The target is a putative oxidoreductase from the Terrabacteria group.

Target sequence: MKYALITGASGGLAHNIITAIKDDFFLILTDINPAISDKYNDLPNKLIVVSDLTDKDSINNLFDKILKITDKLDLVIHFAGILEIGSVMEVKVEALETLMQVNLFAVYFINQKAFPLLKKAKGRIIHLSSEYGTLLALPFHSFYTIAKRSIEAYNDSLRREITKFWHQGY

Starting nanobody, numbered sequentially along the chain: QVQLQESGGGLVQAGGSLRLSCAASAAGAKVLIMGWYRQAPGKERAAAAAADSGGGGGAADSVKGRFTISRDNAKNTVYLQMNSLKPEDTAVYYCAALILRGIVDAYWGQGTQVTVSS

In silico complex, binder last:
Amino acid sequence: MKYALITGASGGLAHNIITAIKDDFFLILTDINPAISDKYNDLPNKLIVVSDLTDKDSINNLFDKILKITDKLDLVIHFAGILEIGSVMEVKVEALETLMQVNLFAVYFINQKAFPLLKKAKGRIIHLSSEYGTLLALPFHSFYTIAKRSIEAYNDSLRREITKFWHQGY
Amino acid sequence: QVQLQESGGGLVQAGGSLRLSCAASAAGAKVLIMGWYRQAPGKERAAAAAADSGGGGGAADSVKGRFTISRDNAKNTVYLQMNSLKPEDTAVYYCAALILRGIVDAYWGQGTQVTVSS
Repeated sequence: MKYALITGASGGLAHNIITAIKDDFFLILTDINPAISDKYNDLPNKLIVVSDLTDKDSINNLFDKILKITDKLDLVIHFAGILEIGSVMEVKVEALETLMQVNLFAVYFINQKAFPLLKKAKGRIIHLSSEYGTLLALPFHSFYTIAKRSIEAYNDSLRREITKFWHQGY
Repeated sequence: QVQLQESGGGLVQAGGSLRLSCAASAAGAKVLIMGWYRQAPGKERAAAAAADSGGGGGAADSVKGRFTISRDNAKNTVYLQMNSLKPEDTAVYYCAALILRGIVDAYWGQGTQVTVSS
């Protein structure tokens, strides 16, 4: 049995992909919207978990439930866009952390929790955005590199904005 | 095993139209997403339009109203109708697909040149 975790499972694009692969995978479906339970109740091989993926405890609960049914993941699909972040000096740190948590860190934390299971299956991570503007398929370990570089780029931008602030006469 | 065959590029005057086509040779596979991604000189590759097998997707905002994507699931073929072409639409247009064949992976065509003269 192959296992797939799908985040953002309540959306219309997710529905079309779920419908296409429902006979090829046991589907682990998660979204903050509880309507996914009724929407996918009739799927043959599924685990549905309503989760707030900005909450680390909610992510831990999701993986506790996953580990009760499988020790491997063959596929992780994220239906999440990456939010463009403007000048870091114009966004308060709390607001920036929230934006990053919703759009980047939640995806990162899920991939981090999924890594041991993906490693066992030599699985794939797929990132899909609205209108399929991003089509990214990665081996299980490549996300570490992308996530690490994204965090490094954020830190570099913050350093540059702080340096600019000091030189502009504060 | 998986190949994407692109056709329909070329030179066209501004205001003109072109129709791109891409067929996936993926017998025994499920073609989940097919789309067109373009790279203009000196620019990063960006989406023009994409479609899933269930009617989802569409054209990117930058070309919405001028470009229309359509898909023939039986032939694993996607079409990009490009109308009211502008010189800034000049780019290499790449067909791409997300395909389930044992595993899910992304595949890219070789690209077809579209040149819009002013």

All structures and binding outcomes here were predicted from computer models of the nanobody with its target, and none was measured.

## Candidate 1: CDR1 and CDR2

L32I/G57K made the nanobody far less likely to bind, by the model. Binder Leu32 had rested against target Ile21, while binder Gly57 only grazed target Leu13, Glu131 and Tyr132. The candidate could not be placed reliably, so its new contacts were unknown. Isoleucine branches closer to the backbone than leucine and may have fitted poorly, or lysine may have brought unwelcome bulk and charge. The starting design remained the parent sequence.

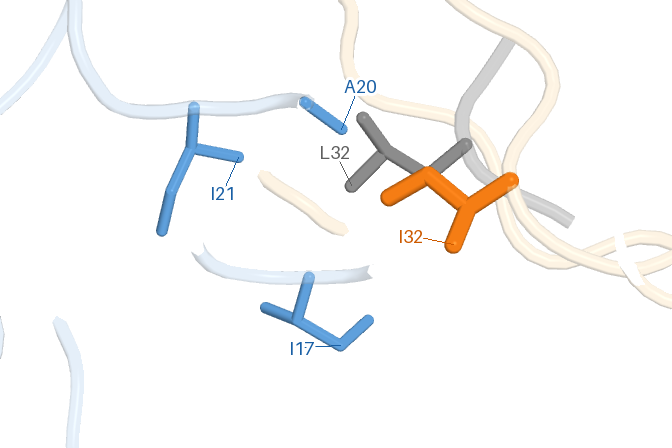
L32I beside target Ile17, Ala20 and Ile21, with the old side chain in gray, the new one in orange and target residues in blue. Each close-up shows one of several predicted models, with close polar atoms joined by dashes; the discussion ignores those that don't recur across predictions.

## Candidate 2: CDR2 and CDR3

With G54L/I103N, the modelled interface improved. In CDR2, Gly54 had scarcely reached target Asn16, whereas Leu54 lay against the target's helical Asn16 and Thr19. In CDR3, Ile103 had only brushed target Lys2 and Arg124, whereas Asn103 formed a hydrogen bond to the backbone of target Asp74.

Elsewhere, binder Leu100 gained packing against target Ile21 and binder Asp105 against target Arg124, while some packing on target Tyr132 and Gly133 was lost. Each change replaced a marginal contact with a definite one, so either could have helped. Both entered the parent sequence.

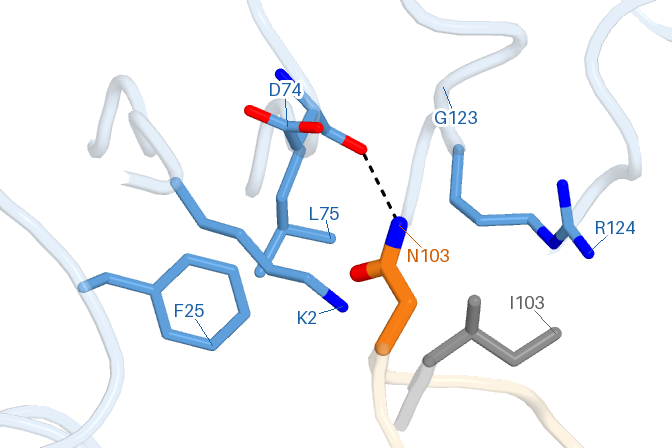
I103N with target Lys2, Asp74, Leu75 and Arg124.

## Candidate 3: Two aliphatic residues of CDR3

The calculation strongly disfavored L100Y/V104L. Binder Leu100 had packed against target Ile21, Asp24 and Phe25, and binder Val104 against target Phe25, Leu75 and Ile126. No dependable pose emerged for the candidate. Both replacements were larger, which suggested that this mostly hydrophobic patch had little spare room at one or both positions. Neither was kept.

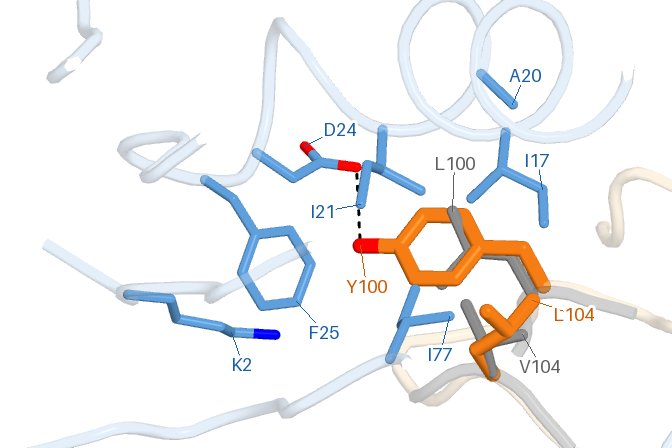
L100Y/V104L near target Ile21, Asp24, Phe25 and Ile77.

## Candidate 4: Positions 57 and 105

G57W/D105V caused the modelled interface to deteriorate sharply. Binder Gly57 had made only glancing contact with target Tyr132, but binder Asp105 had both packed against target Arg124 and formed a salt bridge with it. Valine cannot pair with that charge, and tryptophan demands far more space than glycine. Either might explain why the model found no convincing arrangement, and the parent sequence stood.

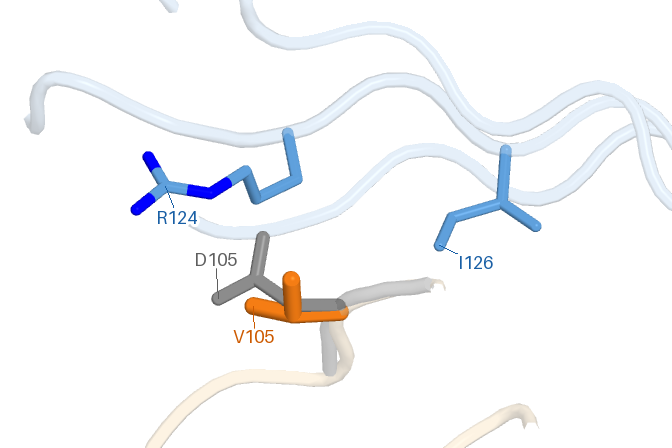
D105V, laid onto the parent's pose, with target Arg124 and Ile126.

## Candidate 5: Positions 98 and 106

L98M/A106E was disfavored by the calculation. In CDR3, Leu98 had contacted target Ile126 and Leu135, while the more flexible Met98 reached target Ile17, Ile126 and Leu128. Binder Ala106 had sat against target Ala137, but Glu106 found no lasting partner, and framework Tyr37 also lost its packing on target Leu135. Since methionine still made hydrophobic contacts, the losses around target Leu135 and Ala137 offered a plausible explanation. Both changes were dropped.

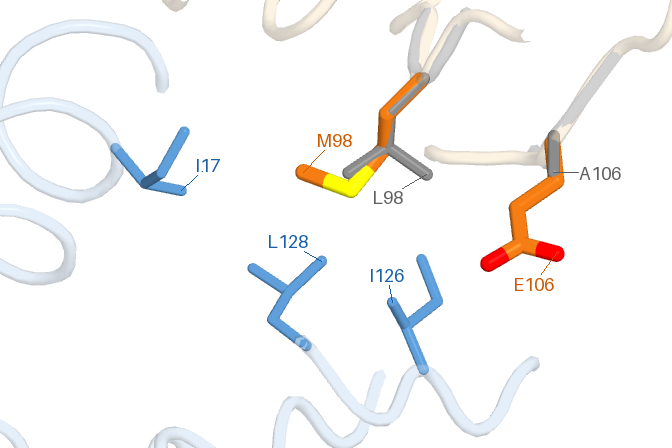
L98M/A106E with target Ile17, Ile126 and Leu128, the parent laid onto the new pose.

## Candidate 6: Two arginines

By the model, L54R/D105R was less likely to bind than the parent sequence. Binder Arg54 packed against target Asn16 and Thr19, as leucine had. Binder Arg105 also stayed against target Arg124, but the salt bridge gave way to two positive charges close together. Repulsion was the likelier cause, although the changes were not tested separately. The parent sequence was retained.

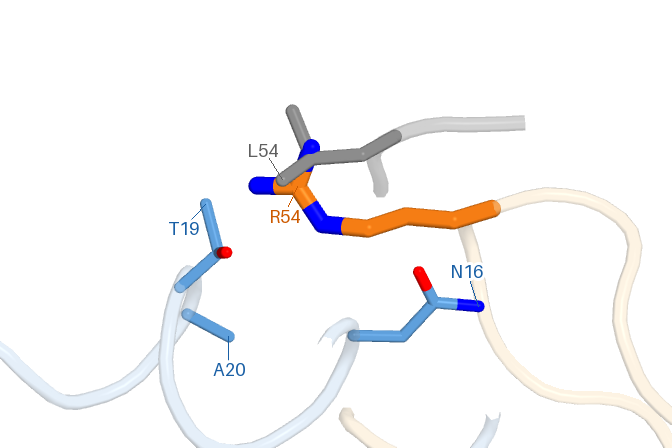
L54R beside target Asn16, Thr19 and Ala20.

## Candidate 7: Positions 59 and 104

The modelled interface deteriorated greatly with A59I/V104D. Binder Ala59 had no consistent target contact, whereas Val104 had occupied the patch formed by target Phe25, Leu75 and Ile126. The candidate gave no trustworthy pose. Burying aspartate among nonpolar groups strips water from its charge without supplying a partner, so V104D was the more natural suspect. Neither change went forward.

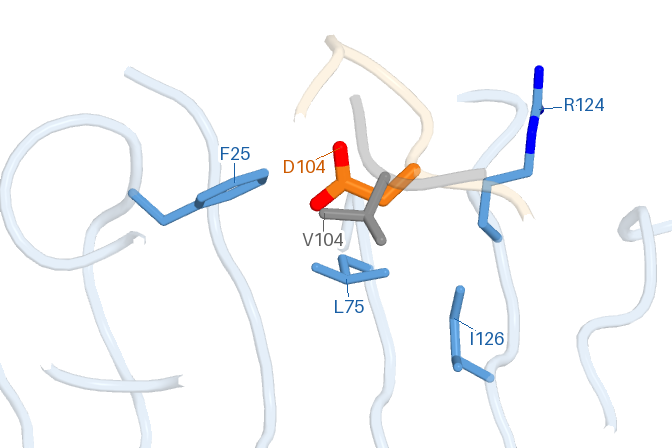
V104D, laid onto the parent's pose, with target Phe25, Leu75, Arg124 and Ile126.

## Candidate 8: One change in each CDR

I33L/G58Y/A106P was favored by the calculation. Binder Gly58 had lacked a steady contact, and Tyr58 now packed against target Leu13. Binder Ile33 had touched target Ile17, Leu128 and Leu135, of which Leu33 kept only Leu128. Binder Pro106 preserved alanine's contact with target Ala137, and Asn103 gained packing against target Arg124.

The aromatic ring may have covered useful hydrophobic surface, and proline may have stiffened CDR3, but no single change could be credited. All three joined the parent sequence.

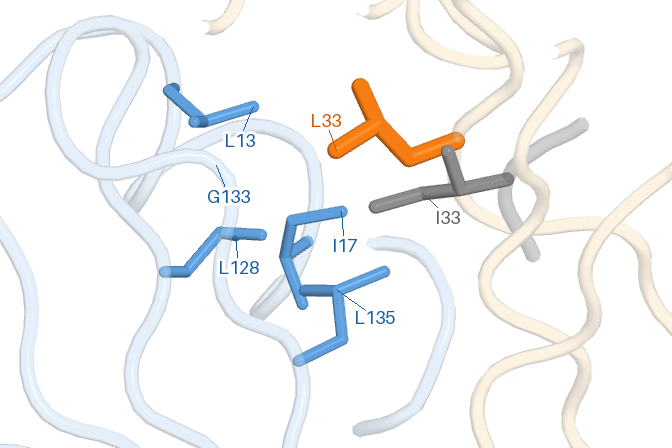
I33L with target Leu13, Ile17, Leu128 and Leu135.

## Candidate 9: Positions 32 and 58

L32S/Y58E left the nanobody much less likely to bind in the model. Binder Leu32 had covered target Ile21, and binder Tyr58 had covered target Leu13. A small polar serine and a charged glutamate are both poor partners for aliphatic side chains, so lost hydrophobic packing was a reasonable inference, though there was no reliable pose to confirm it. The parent sequence stayed as it was.

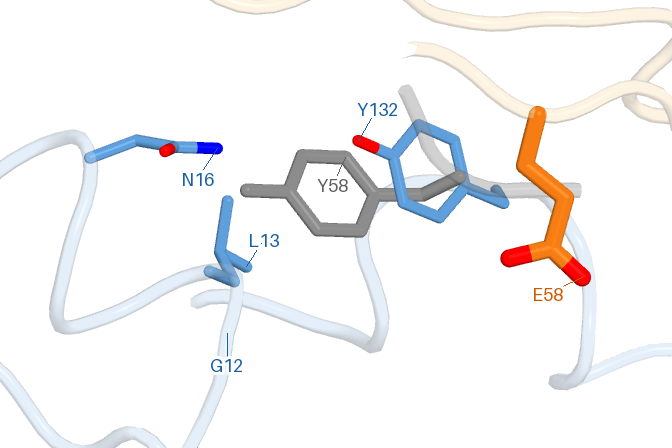
Y58E near target Gly12, Leu13, Asn16 and Tyr132.

## Candidate 10: Positions 98 and 105

L98H/D105G was heavily disfavored by the calculation. Binder Leu98 had packed against target Ile126, close to the salt bridge between binder Asp105 and target Arg124. Histidine put a polar ring in place of an aliphatic group, and glycine removed the carboxylate. The model could not settle on a complex, perhaps because both holds on this target strand were weakened. The changes were discarded.

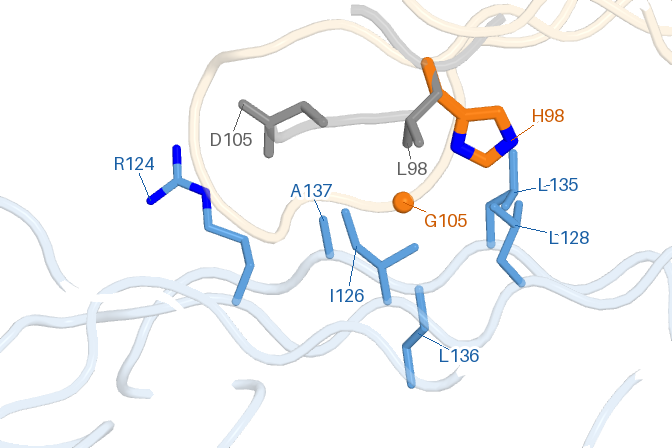
L98H/D105G, laid onto the parent's pose, with target Arg124, Ile126, Leu128 and Leu135.

## Candidate 11: Neighbors in CDR3

With V104I/D105G, the modelled interface deteriorated severely. The binder shifted, and Ile104 kept valine's contacts with target Leu75 and Ile126 but lost target Phe25. Binder Gly105 merely skimmed target Arg124, Ile126 and Tyr170, with no salt bridge, and Asn103 lost its hydrogen bond to target Asp74.

A new backbone hydrogen bond from binder Ile104 to target Arg124, and new packing of binder Lys30 against target Asp24, apparently did not compensate. The parent sequence was kept.

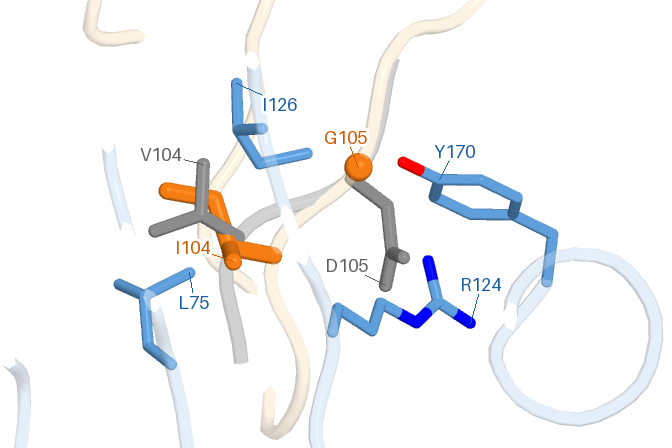
V104I/D105G with target Leu75, Arg124, Ile126 and Tyr170, the parent laid onto the new pose.

## Candidate 12: Positions 57 and 96

G57I/A96W made the nanobody more likely to bind, by the model. At the base of CDR3, Ala96 had hardly reached target Leu135, whereas the large ring of Trp96 packed against target Leu128. Binder position 57 had no stable target contact as either glycine or isoleucine. The contacts therefore pointed to added hydrophobic packing by tryptophan, although Ile57 could have influenced the shape of CDR2. Both changes were carried into the parent sequence.

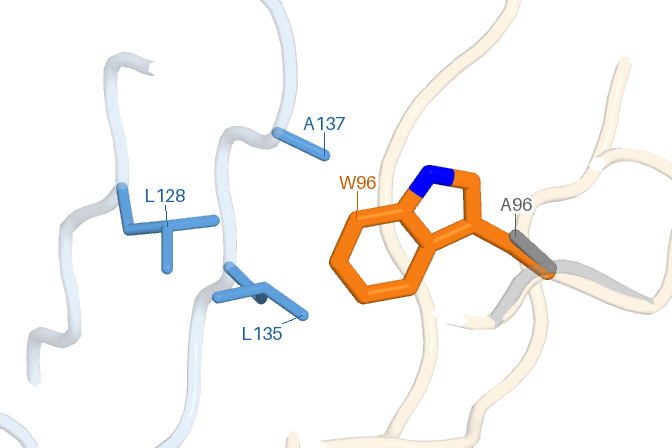
A96W with target Leu128, Leu135 and Ala137, the parent laid onto the new pose.

## Candidate 13: Three changes in CDR2

The calculation disfavored A50T/D52E/Y58R by a wide margin. Binder position 50 made no steady target contact before or after. Binder Glu52 kept aspartate's hydrogen bond and packing with target Asn16 and also reached target Leu13. Binder Arg58, however, gave up tyrosine's packing on Leu13 and only grazed target Ser130, Glu131 and Tyr132.

The pose moved, and binder Leu33 gained contact with target Ile17. Losing the aromatic contact may have outweighed these gains. None of the changes was adopted.

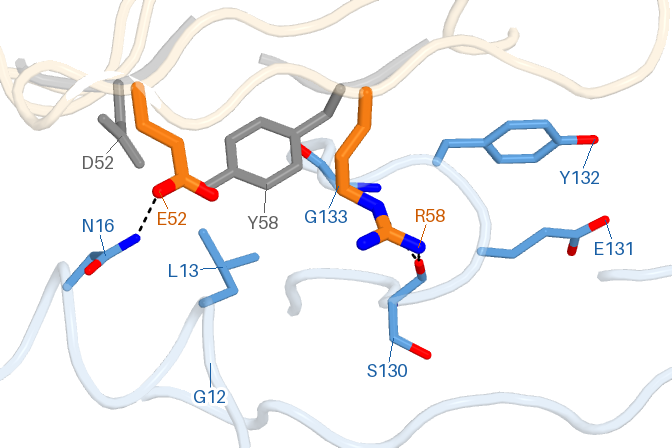
D52E/Y58R with target Leu13, Asn16, Ser130, Glu131 and Tyr132.

## Candidate 14: Positions 58 and 105

Y58T/D105P was far less likely to bind, according to the model. The parent had used Tyr58 to cover target Leu13 and Asp105 to pair with target Arg124. Threonine was probably too short to replace the ring, while proline has no charge and restricts the backbone. With no credible pose for the candidate, these explanations remained inferences, and the parent sequence was unchanged.

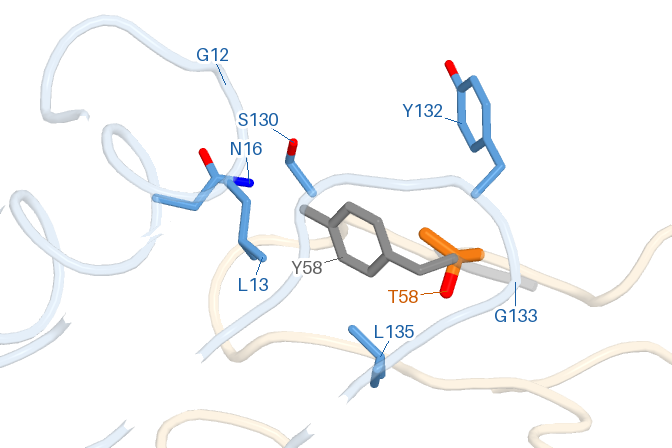
Y58T near target Gly12, Leu13, Asn16 and Tyr132.

## Candidate 15: Two histidines

N103H/V104H brought a steep deterioration of the modelled interface. Binder Asn103 had hydrogen bonded to the backbone of target Asp74 and leaned on target Arg124, while Val104 had fitted against target Phe25, Leu75 and Ile126. The candidate's placement was too uncertain to interpret. Histidine may have disturbed the hydrogen bond geometry at 103, or been too large and polar at 104. Both changes were left out.

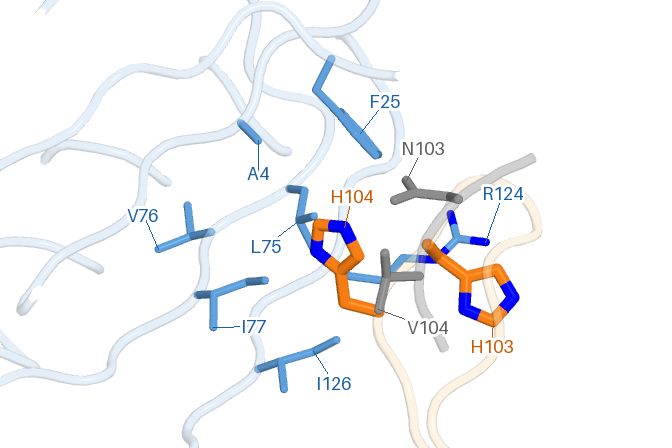
N103H/V104H, laid onto the parent's pose, with target Phe25, Leu75, Arg124 and Ile126.

## The resulting design

The best design was candidate 12, which carried I33L/G54L/G57I/G58Y/A96W/I103N/A106P relative to the start. The model placed it confidently and judged it far more likely to bind than the starting nanobody.

Final sequence: QVQLQESGGGLVQAGGSLRLSCAASAAGAKVLLMGWYRQAPGKERAAAAAADSLGGIYAADSVKGRFTISRDNAKNTVYLQMNSLKPEDTAVYYCWALILRGNVDPYWGQGTQVTVSS

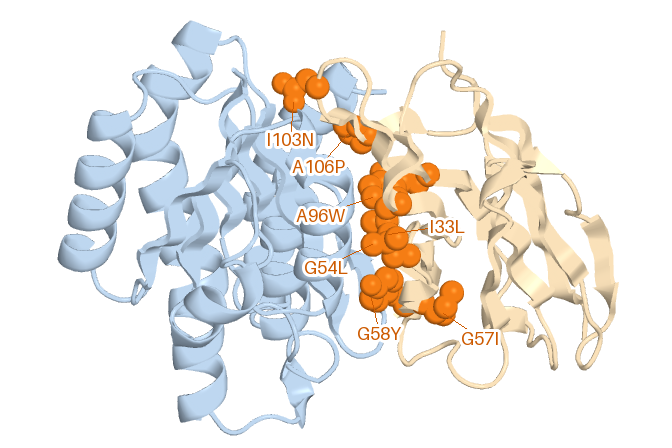
The whole final complex, with the target in pale blue, the binder in pale orange and side chains that differ from the start as orange spheres.

## What the predictions favored

The predictions favored hydrophobic side chains fitted to the target's helices and strands. In CDR3, these were Trp96 on target Leu128, Leu98 on target Ile126 and Leu128, Leu100 on target Ile21, Asp24 and Phe25, and a compact Val104 on target Phe25, Leu75 and Ile126. From the other loops, Leu32 covered target Ile17 and Ile21, Leu54 lay along target Asn16 and Thr19, and aromatic Tyr58 covered target Leu13.

Around this packing, the favored polar residues had specific partners. Binder Asp105 formed a salt bridge with target Arg124, and binder Lys30, which was never varied, formed one with target Asp24. Hydrogen bonds joined binder Asp52 to target Asn16, binder Asn103 to the backbone of target Asp74, and the backbones of binder Ala59 and target Tyr132.

Every candidate that replaced Val104 or Asp105 was disfavored, even when valine became leucine or isoleucine. So were those that replaced leucine at 32, 98 or 100, or exchanged Tyr58 for a charged or small polar residue. Because changes always came in groups, these preferences remained inferences. Overall, the predictions favored keeping a small hydrophobic residue at 104 and a negative charge at 105, and adding packing from positions such as 54, 58 and 96, where glycine or alanine had made little contact.